Substitutions in a nanobody against an SsgA family regulator

The target was an SsgA family sporulation/cell division regulator from an unclassified Kitasatospora.

Target sequence: MTTRTRVTTAVTAELLLPDAVRLPVRSTWRYDCGDPFAVHVDFDVEPGISEHWTFSRDLLAEGLDVPAGYGDVLIEPEAGHQHVLLILRGVDGSTAVLRAGCAGLQEFLRRSFAGVPSGGEQYRADLDEWIRAALDNGGLDSGGQTPSSHR

Starting nanobody, numbered sequentially along the chain: EVQLVESGGGLVQAGDSLRLSCTASGRTINNRRVAWFRQAPGKEREFVSVIIPGFGYTDYADSVRGRFSISADSAKNTVYLQMNSLKPEDTAVYYCAVLKPGQLSSSYTDEDVDHWGQGTQVTVSS

Predicted starting complex, target first:
């Protein structure tokens, strides 16, 4: 198989709380070419407790430049583009607001795009699936079923 | 460019309810901060409420908290302000606005606004 792209970057963030309270949190951002359209982030909110989020890589890339939102994630650059706001709606309907440094996220994305370029995500996912099907069956053809999911 | 049209204003009695609507055209407002401001005669325009329509984030000025409720219909590109328990001091022209991104706050001013609607009059008689 081909070399797999996996990127991990730690980015310091702040959880914005009522009454202008800001709680520093560590965020760990991950990209894996096996899930080529998505980024994964864990926010370490308390010792031993992390909140996991998954959303579009393209959404993150857009949100570092201009306000961008999809589903439960909105990303807005601050004036000066040194930080972004991450506005996250939880399944309980509550909203969390985090502030993260743009430079770290830009480097994370640069590394992810170096491994899987923008626009190349579907080809990579399709190729991996085709190779897996070929190895399992000794053949190349799989009927009219299309097992793709997009986020 | 976005255009904002407010509707639903009118004359009501103290204690009544009224629902304002703000419909946007030109582009979606579902991932933008959309706010209501109001301007009473002889006073400065003041923040009333804000929503991010696609995300359920809402906030209110203290003077209306518990009486007013902001909501949205993303499919209609529309934001609503439900005003309950109206008081004569709520009499004002109410403006819909799209705010500049990049800072969440419990208080906004005219300088935080990208686009204004034309306004709709609400009059509450005693």
């Amino acid at each position: 198989m081909t070399t797999r792209t996996r990127v991990t970057t730690a980015v310091t963030a702040e959880l914005l709380l009522p009454d202008a309270v800001r709680l520093p949190v560590r965020s760990t951002w991950r990209y894996d070419c096996g899930d080529p359209f998505a980024v994964h982030v864990d926010f370490d909110v308390e010792p031993g407790i992390s909140e996991h989020w998954t959303f579009s890589r393209d959404l993150l890339a857009e949100g570092l430049d201009v306000p961008a939102g999809y589903g439960d994630v909105l990303i807005e650059p601050e004036a000066g583009h040194q930080h972004v706001l991450l506005i996250l709606r939880g399944v309980d309907g509550s909203t969390a607001v985090l502030r993260a440094g743009c430079a770290g996220l830009q480097e994370f994305l640069r590394r992810s795009f170096a491994g899987v370029p923008s626009g190349g995500e579907q080809y990579r996912a399709d190729l991996d699936e085709w190779i897996r099907a070929a190895l399992d069956n000794g053949g190349l053809d799989s009927g009219g079923q299309t097992p793709s999911s997009h986020r | 460019e976005v255009q904002l049209v407010e509707s639903g204003g009118g004359l009501v009695q103290a204690g009544d309810s009224l629902r304002l609507s703000c419909t946007a055209s030109g582009r979606t407002i579902n991932n933008r901060r959309v706010a209501w401001f109001r301007q009473a005669p002889g006073k400065e325009r003041e923040f009333v409420s804000v929503i991010i329509p696609g995300f359920g984030y809402t906030d209110y000025a203290d003077s209306v908290r518990g009486r007013f409720s902001i909501s949205a219909d993303s499919a209609k590109n529309t934001v609503y302000l439900q005003m309950n328990s109206l008081k004569p001091e709520d009499t004002a022209v109410y403006y819909c606005a799209v705010l500049k991104p990049g800072q969440l706050s419990s208080s906004y001013t005219d300088e935080d606004v990208d686009h204004w609607g034309q306004g709709t009059q609400v009059t509450v008689s005693s």

Nothing was measured in the laboratory: all structures and effects described here are computational predictions.

(1) P101G was predicted to destabilize the complex relative to the starting nanobody, the initial reference. Pro101, in CDR3, had rested against the target's Pro67, whereas the glycine mutant could not be placed reliably. Losing the ring probably removed both a nonpolar contact and a restraint on the loop.

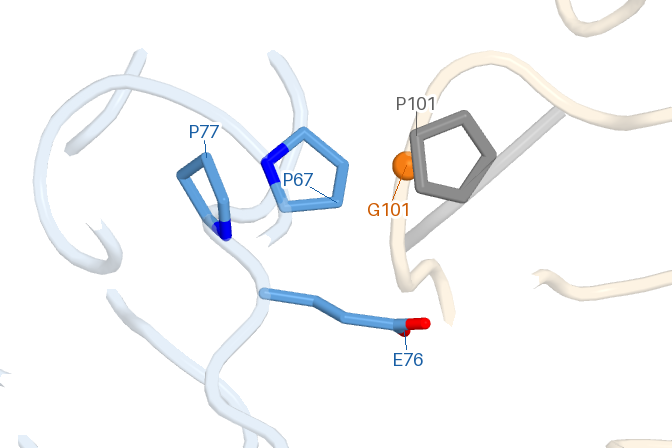
P101G near the target's Pro67, Glu76 and Pro77, with the old side chain gray, the new one orange and target residues blue. Only one of the repeated predictions is pictured each time, with dashes for its possible hydrogen bonds; a bond that most other predictions lack is treated as absent in the text.

(2) R33I, in CDR1, was predicted to destabilize the complex greatly. Arg33 had formed a salt bridge with the target's Glu76. The mutant had no dependable binding geometry, plausibly because a branched hydrocarbon offers a carboxylate neither charge nor hydrogen bonds.

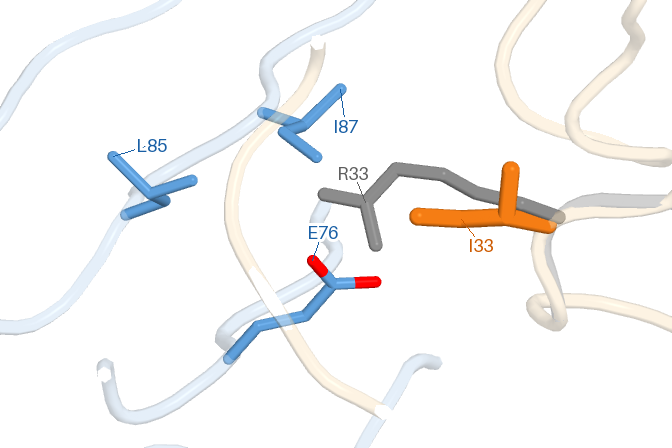
R33I superimposed on the earlier pose, beside the target's Glu76, Leu85 and Ile87.

(3) A large predicted destabilization followed R33Y. The salt bridge to the target's Glu76 was forfeited, and the nanobody's position became uncertain. Tyrosine can donate a hydrogen bond, but its long, rigid side chain may have held the hydroxyl in an unsuitable place.

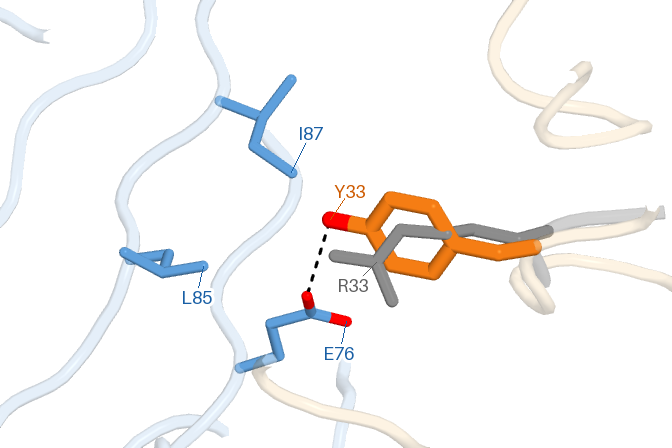
R33Y with the target's Glu76, Leu85 and Ile87.

(4) The CDR1 double mutant N30S/V34I was predicted to stabilize the complex and became the reference. Neither position touched the target consistently before or after, and the nanobody's Ile52 lost its contact with the target's Leu74. The contacts thus did not explain the gain. An indirect effect on loop shape was possible, but neither substitution could be credited alone.

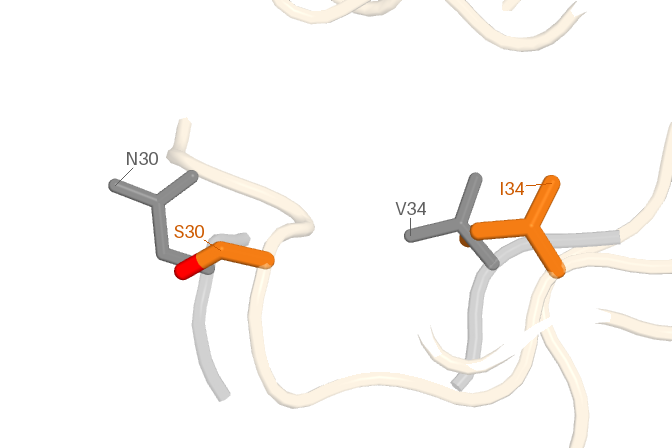
N30S/V34I, with no target residue near enough to be drawn.

(5) F55K, in CDR2, was predicted to destabilize the complex severely. Phe55 had lain against the target's Asp72, Val73, Leu74, Ile87 and Arg89, while its backbone hydrogen-bonded to Thr95. Lysine gave no trustworthy arrangement, suggesting that a flexible, charged chain could not replace a flat ring on this partly nonpolar patch.

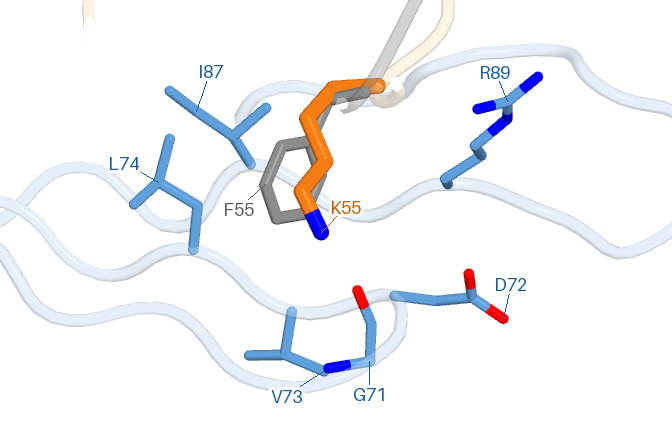
F55K overlaid on the earlier pose, among the target's Asp72, Val73, Leu74, Ile87 and Arg89.

(6) With P101N, the complex was predicted to be far less stable than the reference. Asparagine still met the target's Pro67, as proline had, so a lost contact did not account for the result. Proline's rigidity or nonpolar character may have mattered more than simply filling the space.

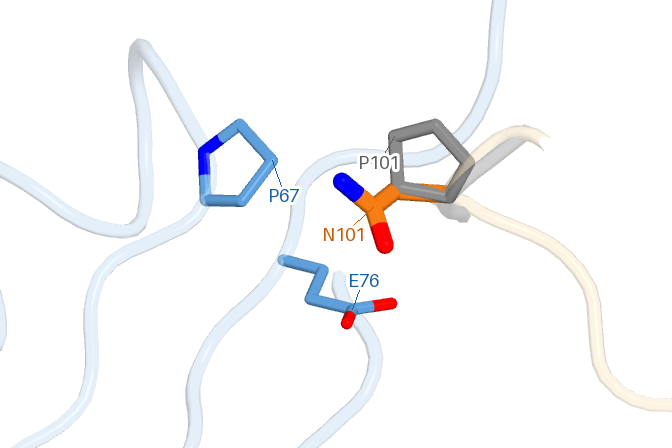
P101N beside the target's Pro67 and Glu76.

(7) R33H was predicted to stabilize the complex and was carried forward with N30S/V34I as the new reference. In place of arginine's salt bridge, His33 both hydrogen-bonded to the target's Glu76 and packed against it. The nanobody's Ile52 also gained contact with the target's Ile87. A compact ring with a well-placed donor apparently suited this site better than a long cation.

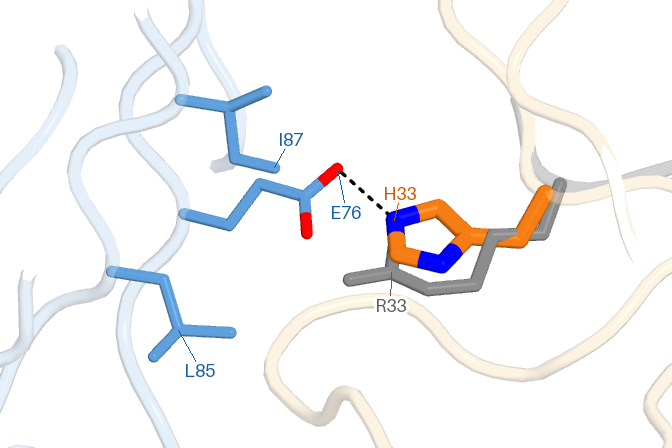
R33H with the target's Glu76, Leu85 and Ile87.

(8) H33A brought a large predicted loss of stability. Alanine kept neither the hydrogen bond nor the packing with the target's Glu76. New contacts appeared elsewhere, from the nanobody's Phe55, Arg65 and Leu104 to the target's Thr95, Asp19 (a salt bridge) and Leu85, respectively. They evidently did not compensate for leaving Glu76 without this side-chain partner.

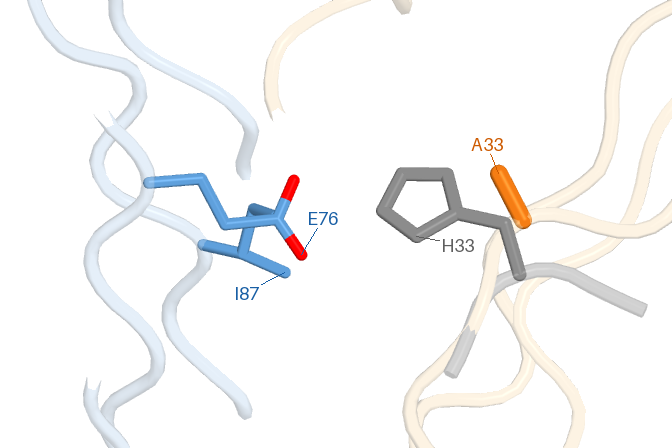
H33A near the target's Glu76 and Ile87.

(9) P101R was predicted to destabilize the complex markedly. In the reference, Pro101 touched both Pro67 and Glu76 of the target; with arginine, no convincing pose emerged. A nearby acid was not enough to favor a positive charge, and the three replacements together suggested a need for proline's small, rigid ring.

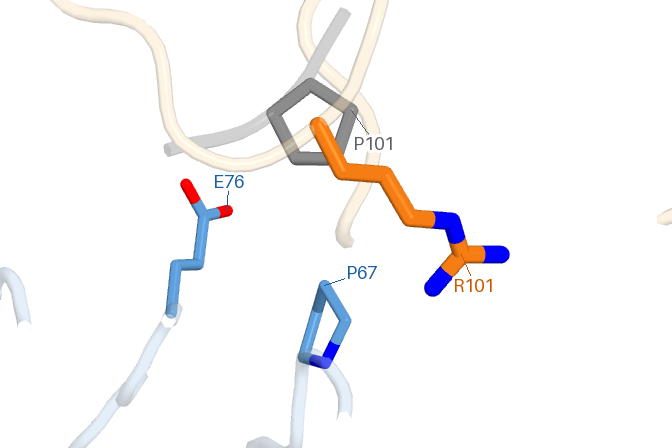
P101R beside the target's Pro67 and Glu76.

(10) Q103M, in CDR3, was predicted to destabilize the complex. Glutamine and methionine alike only grazed the target's Glu76 and Leu85, so the contacts left the difference unexplained. A hydrophobic side chain may have gained little at a position with so little contact.

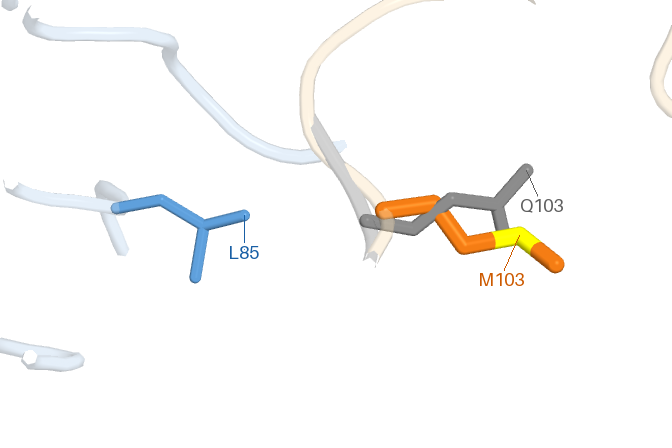
Q103M near the target's Leu85.

(11) For G102M, the prediction was a pronounced destabilization. Gly102, in CDR3, had hydrogen-bonded through its backbone to the target's Glu76, and the mutant could not be positioned with confidence. That close approach probably left no room for methionine, or required a backbone conformation favored by glycine.

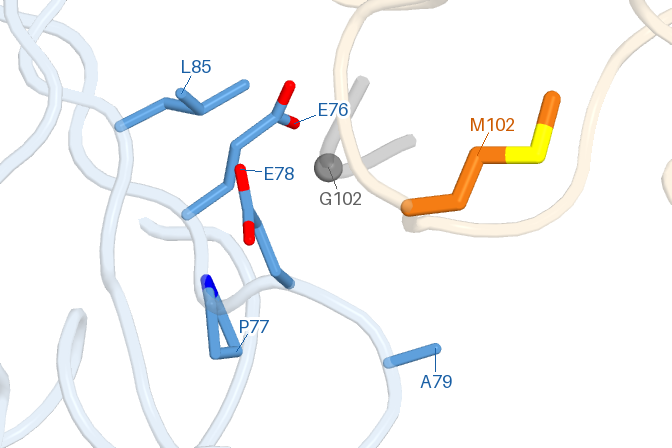
G102M with the target's Glu76, Pro77, Glu78 and Leu85.

(12) G56P, in CDR2, was predicted to leave the complex much less stable. Gly56 had only brushed the target's Thr95, yet proline left the binding geometry unresolved. Because proline restricts the backbone and lacks an amide hydrogen, it may have distorted the loop that presented the neighboring Phe55.

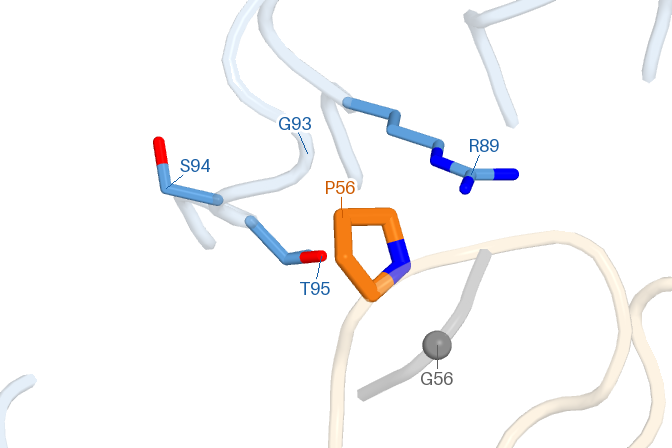
G56P superimposed on the earlier pose, near the target's Arg89, Gly93, Ser94 and Thr95.

(13) N31L, in CDR1, was predicted to destabilize the complex strongly. Asn31 had packed against the target's Leu74, but leucine yielded no reliable pose. Although the partner was hydrophobic, the position seemed to favor asparagine's smaller, polar side chain, perhaps for fit or for loop shape.

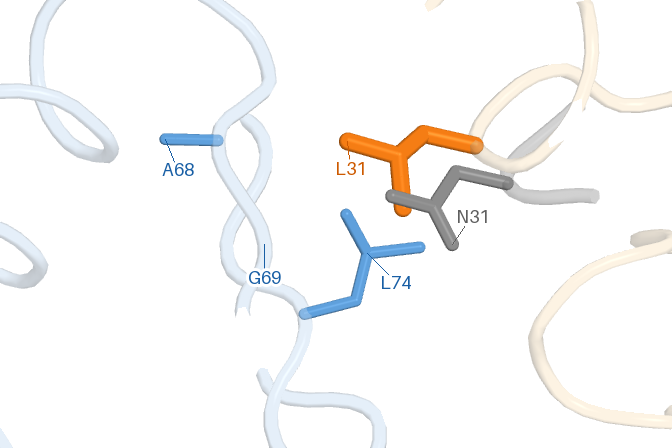
N31L beside the target's Ala68, Gly69 and Leu74.

(14) A steep fall in stability was predicted for H33M. Histidine's hydrogen bond and packing with the target's Glu76 gave way to an uncertain placement. Methionine had sufficient reach but no hydrogen-bond donor, supporting the inference that bulk alone did not satisfy this site.

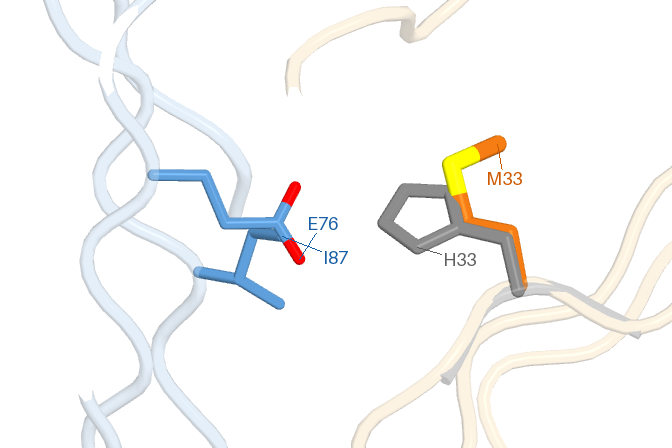
H33M overlaid on the earlier pose, with the target's Glu76 and Ile87.

(15) Together, N31F/H33N were predicted to destabilize the complex greatly. The pair replaced the residues that had met the target's Leu74 and Glu76, and no credible arrangement remained. Phenylalanine may have been too bulky and asparagine poorly placed to reach the carboxylate, but their effects could not be separated.

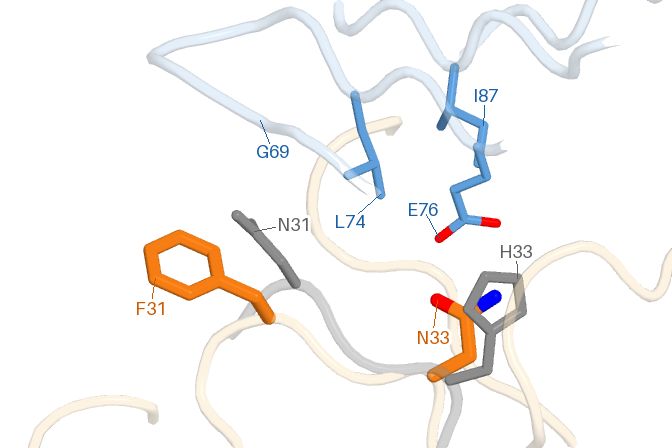
N31F/H33N superimposed on the earlier pose, near the target's Gly69, Leu74, Glu76 and Ile87.

(16) F55Y was predicted to stabilize the complex, and this mutant became the reference. Tyr55 retained the packing against the target's Asp72, Val73, Leu74 and Ile87 and the backbone hydrogen bond to Thr95. It added contact with Gly71 and hydrogen bonds to the main chain of Gly71 and Val73. Its packing against Arg89 disappeared, as did that of the nanobody's Tyr57 against Thr95. The hydroxyl's new bonds probably outweighed these losses by anchoring a ring that already fitted.

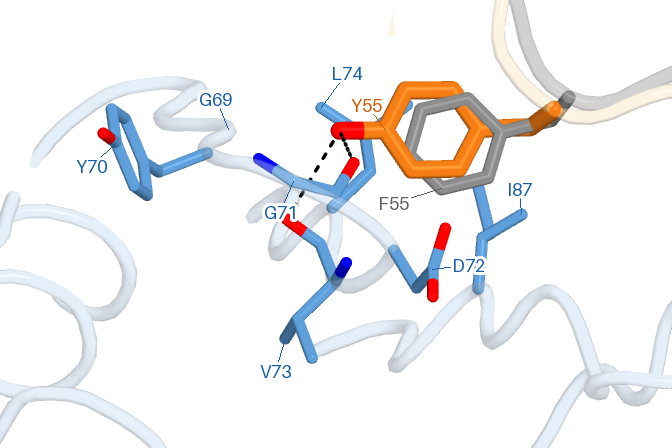
F55Y among the target's Gly71, Asp72, Val73, Leu74 and Ile87.

(17) I52W/G102H was predicted to destabilize the complex severely. Ile52, in CDR2, had packed against the target's Ile87, and the Gly102 backbone had bonded to Glu76; the mutant had no well-defined pose. Either larger side chain could have crowded the interface. The earlier result with G102M made position 102 a suspect but did not clear tryptophan.

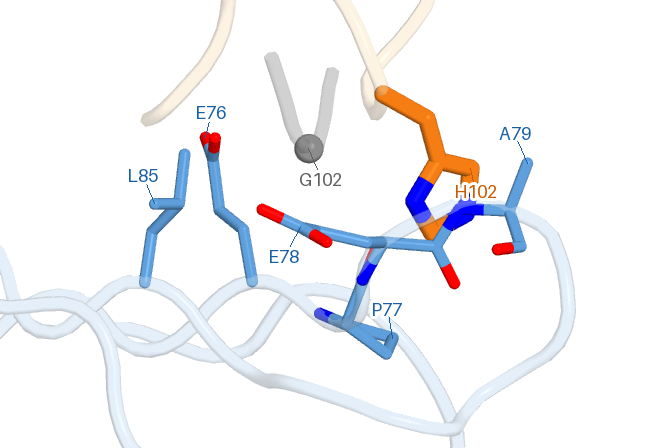
G102H from the double mutant, overlaid on the earlier pose near the target's Glu76, Pro77, Glu78 and Leu85.

The best design was mutant 16, carrying N30S/R33H/V34I/F55Y. It was predicted to form a far more stable complex than the starting nanobody, with a confidently modelled interface.

Final sequence: EVQLVESGGGLVQAGDSLRLSCTASGRTISNRHIAWFRQAPGKEREFVSVIIPGYGYTDYADSVRGRFSISADSAKNTVYLQMNSLKPEDTAVYYCAVLKPGQLSSSYTDEDVDHWGQGTQVTVSS

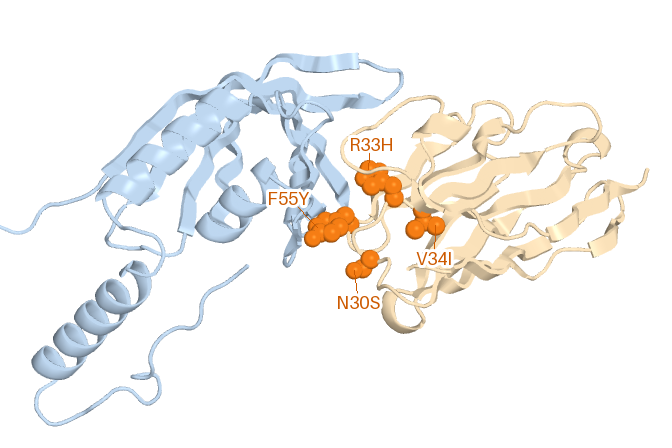
The final complex, with the target pale blue, the nanobody pale orange and the side chains that differ from the start as orange spheres.

The predictions favored a binder that engaged two neighboring features of this target. The first was Glu76, met by the nanobody's His33 side chain, Gly102 backbone and Pro101 ring, the last also touching the target's Pro67. Position 33 did best with a compact hydrogen-bonding ring, although arginine was workable. The second was the surface from Gly71 to Leu74, together with Ile87, which favored an aromatic residue at binder position 55, especially a tyrosine able to bond to the target's main chain.

Around these anchors, the nanobody's Asn31 met the target's Leu74, Ile52 met Ile87, Tyr57 and Leu104 met Val97, and the Gly54 backbone bonded to Arg89. The predictions also favored keeping Gln103 and the Ser30/Ile34 pair, despite little or no contact. They argued against aliphatic residues or tyrosine at 33, lysine at 55, larger hydrophobic residues at 31, proline at 56, replacement of Pro101 and added bulk at 102.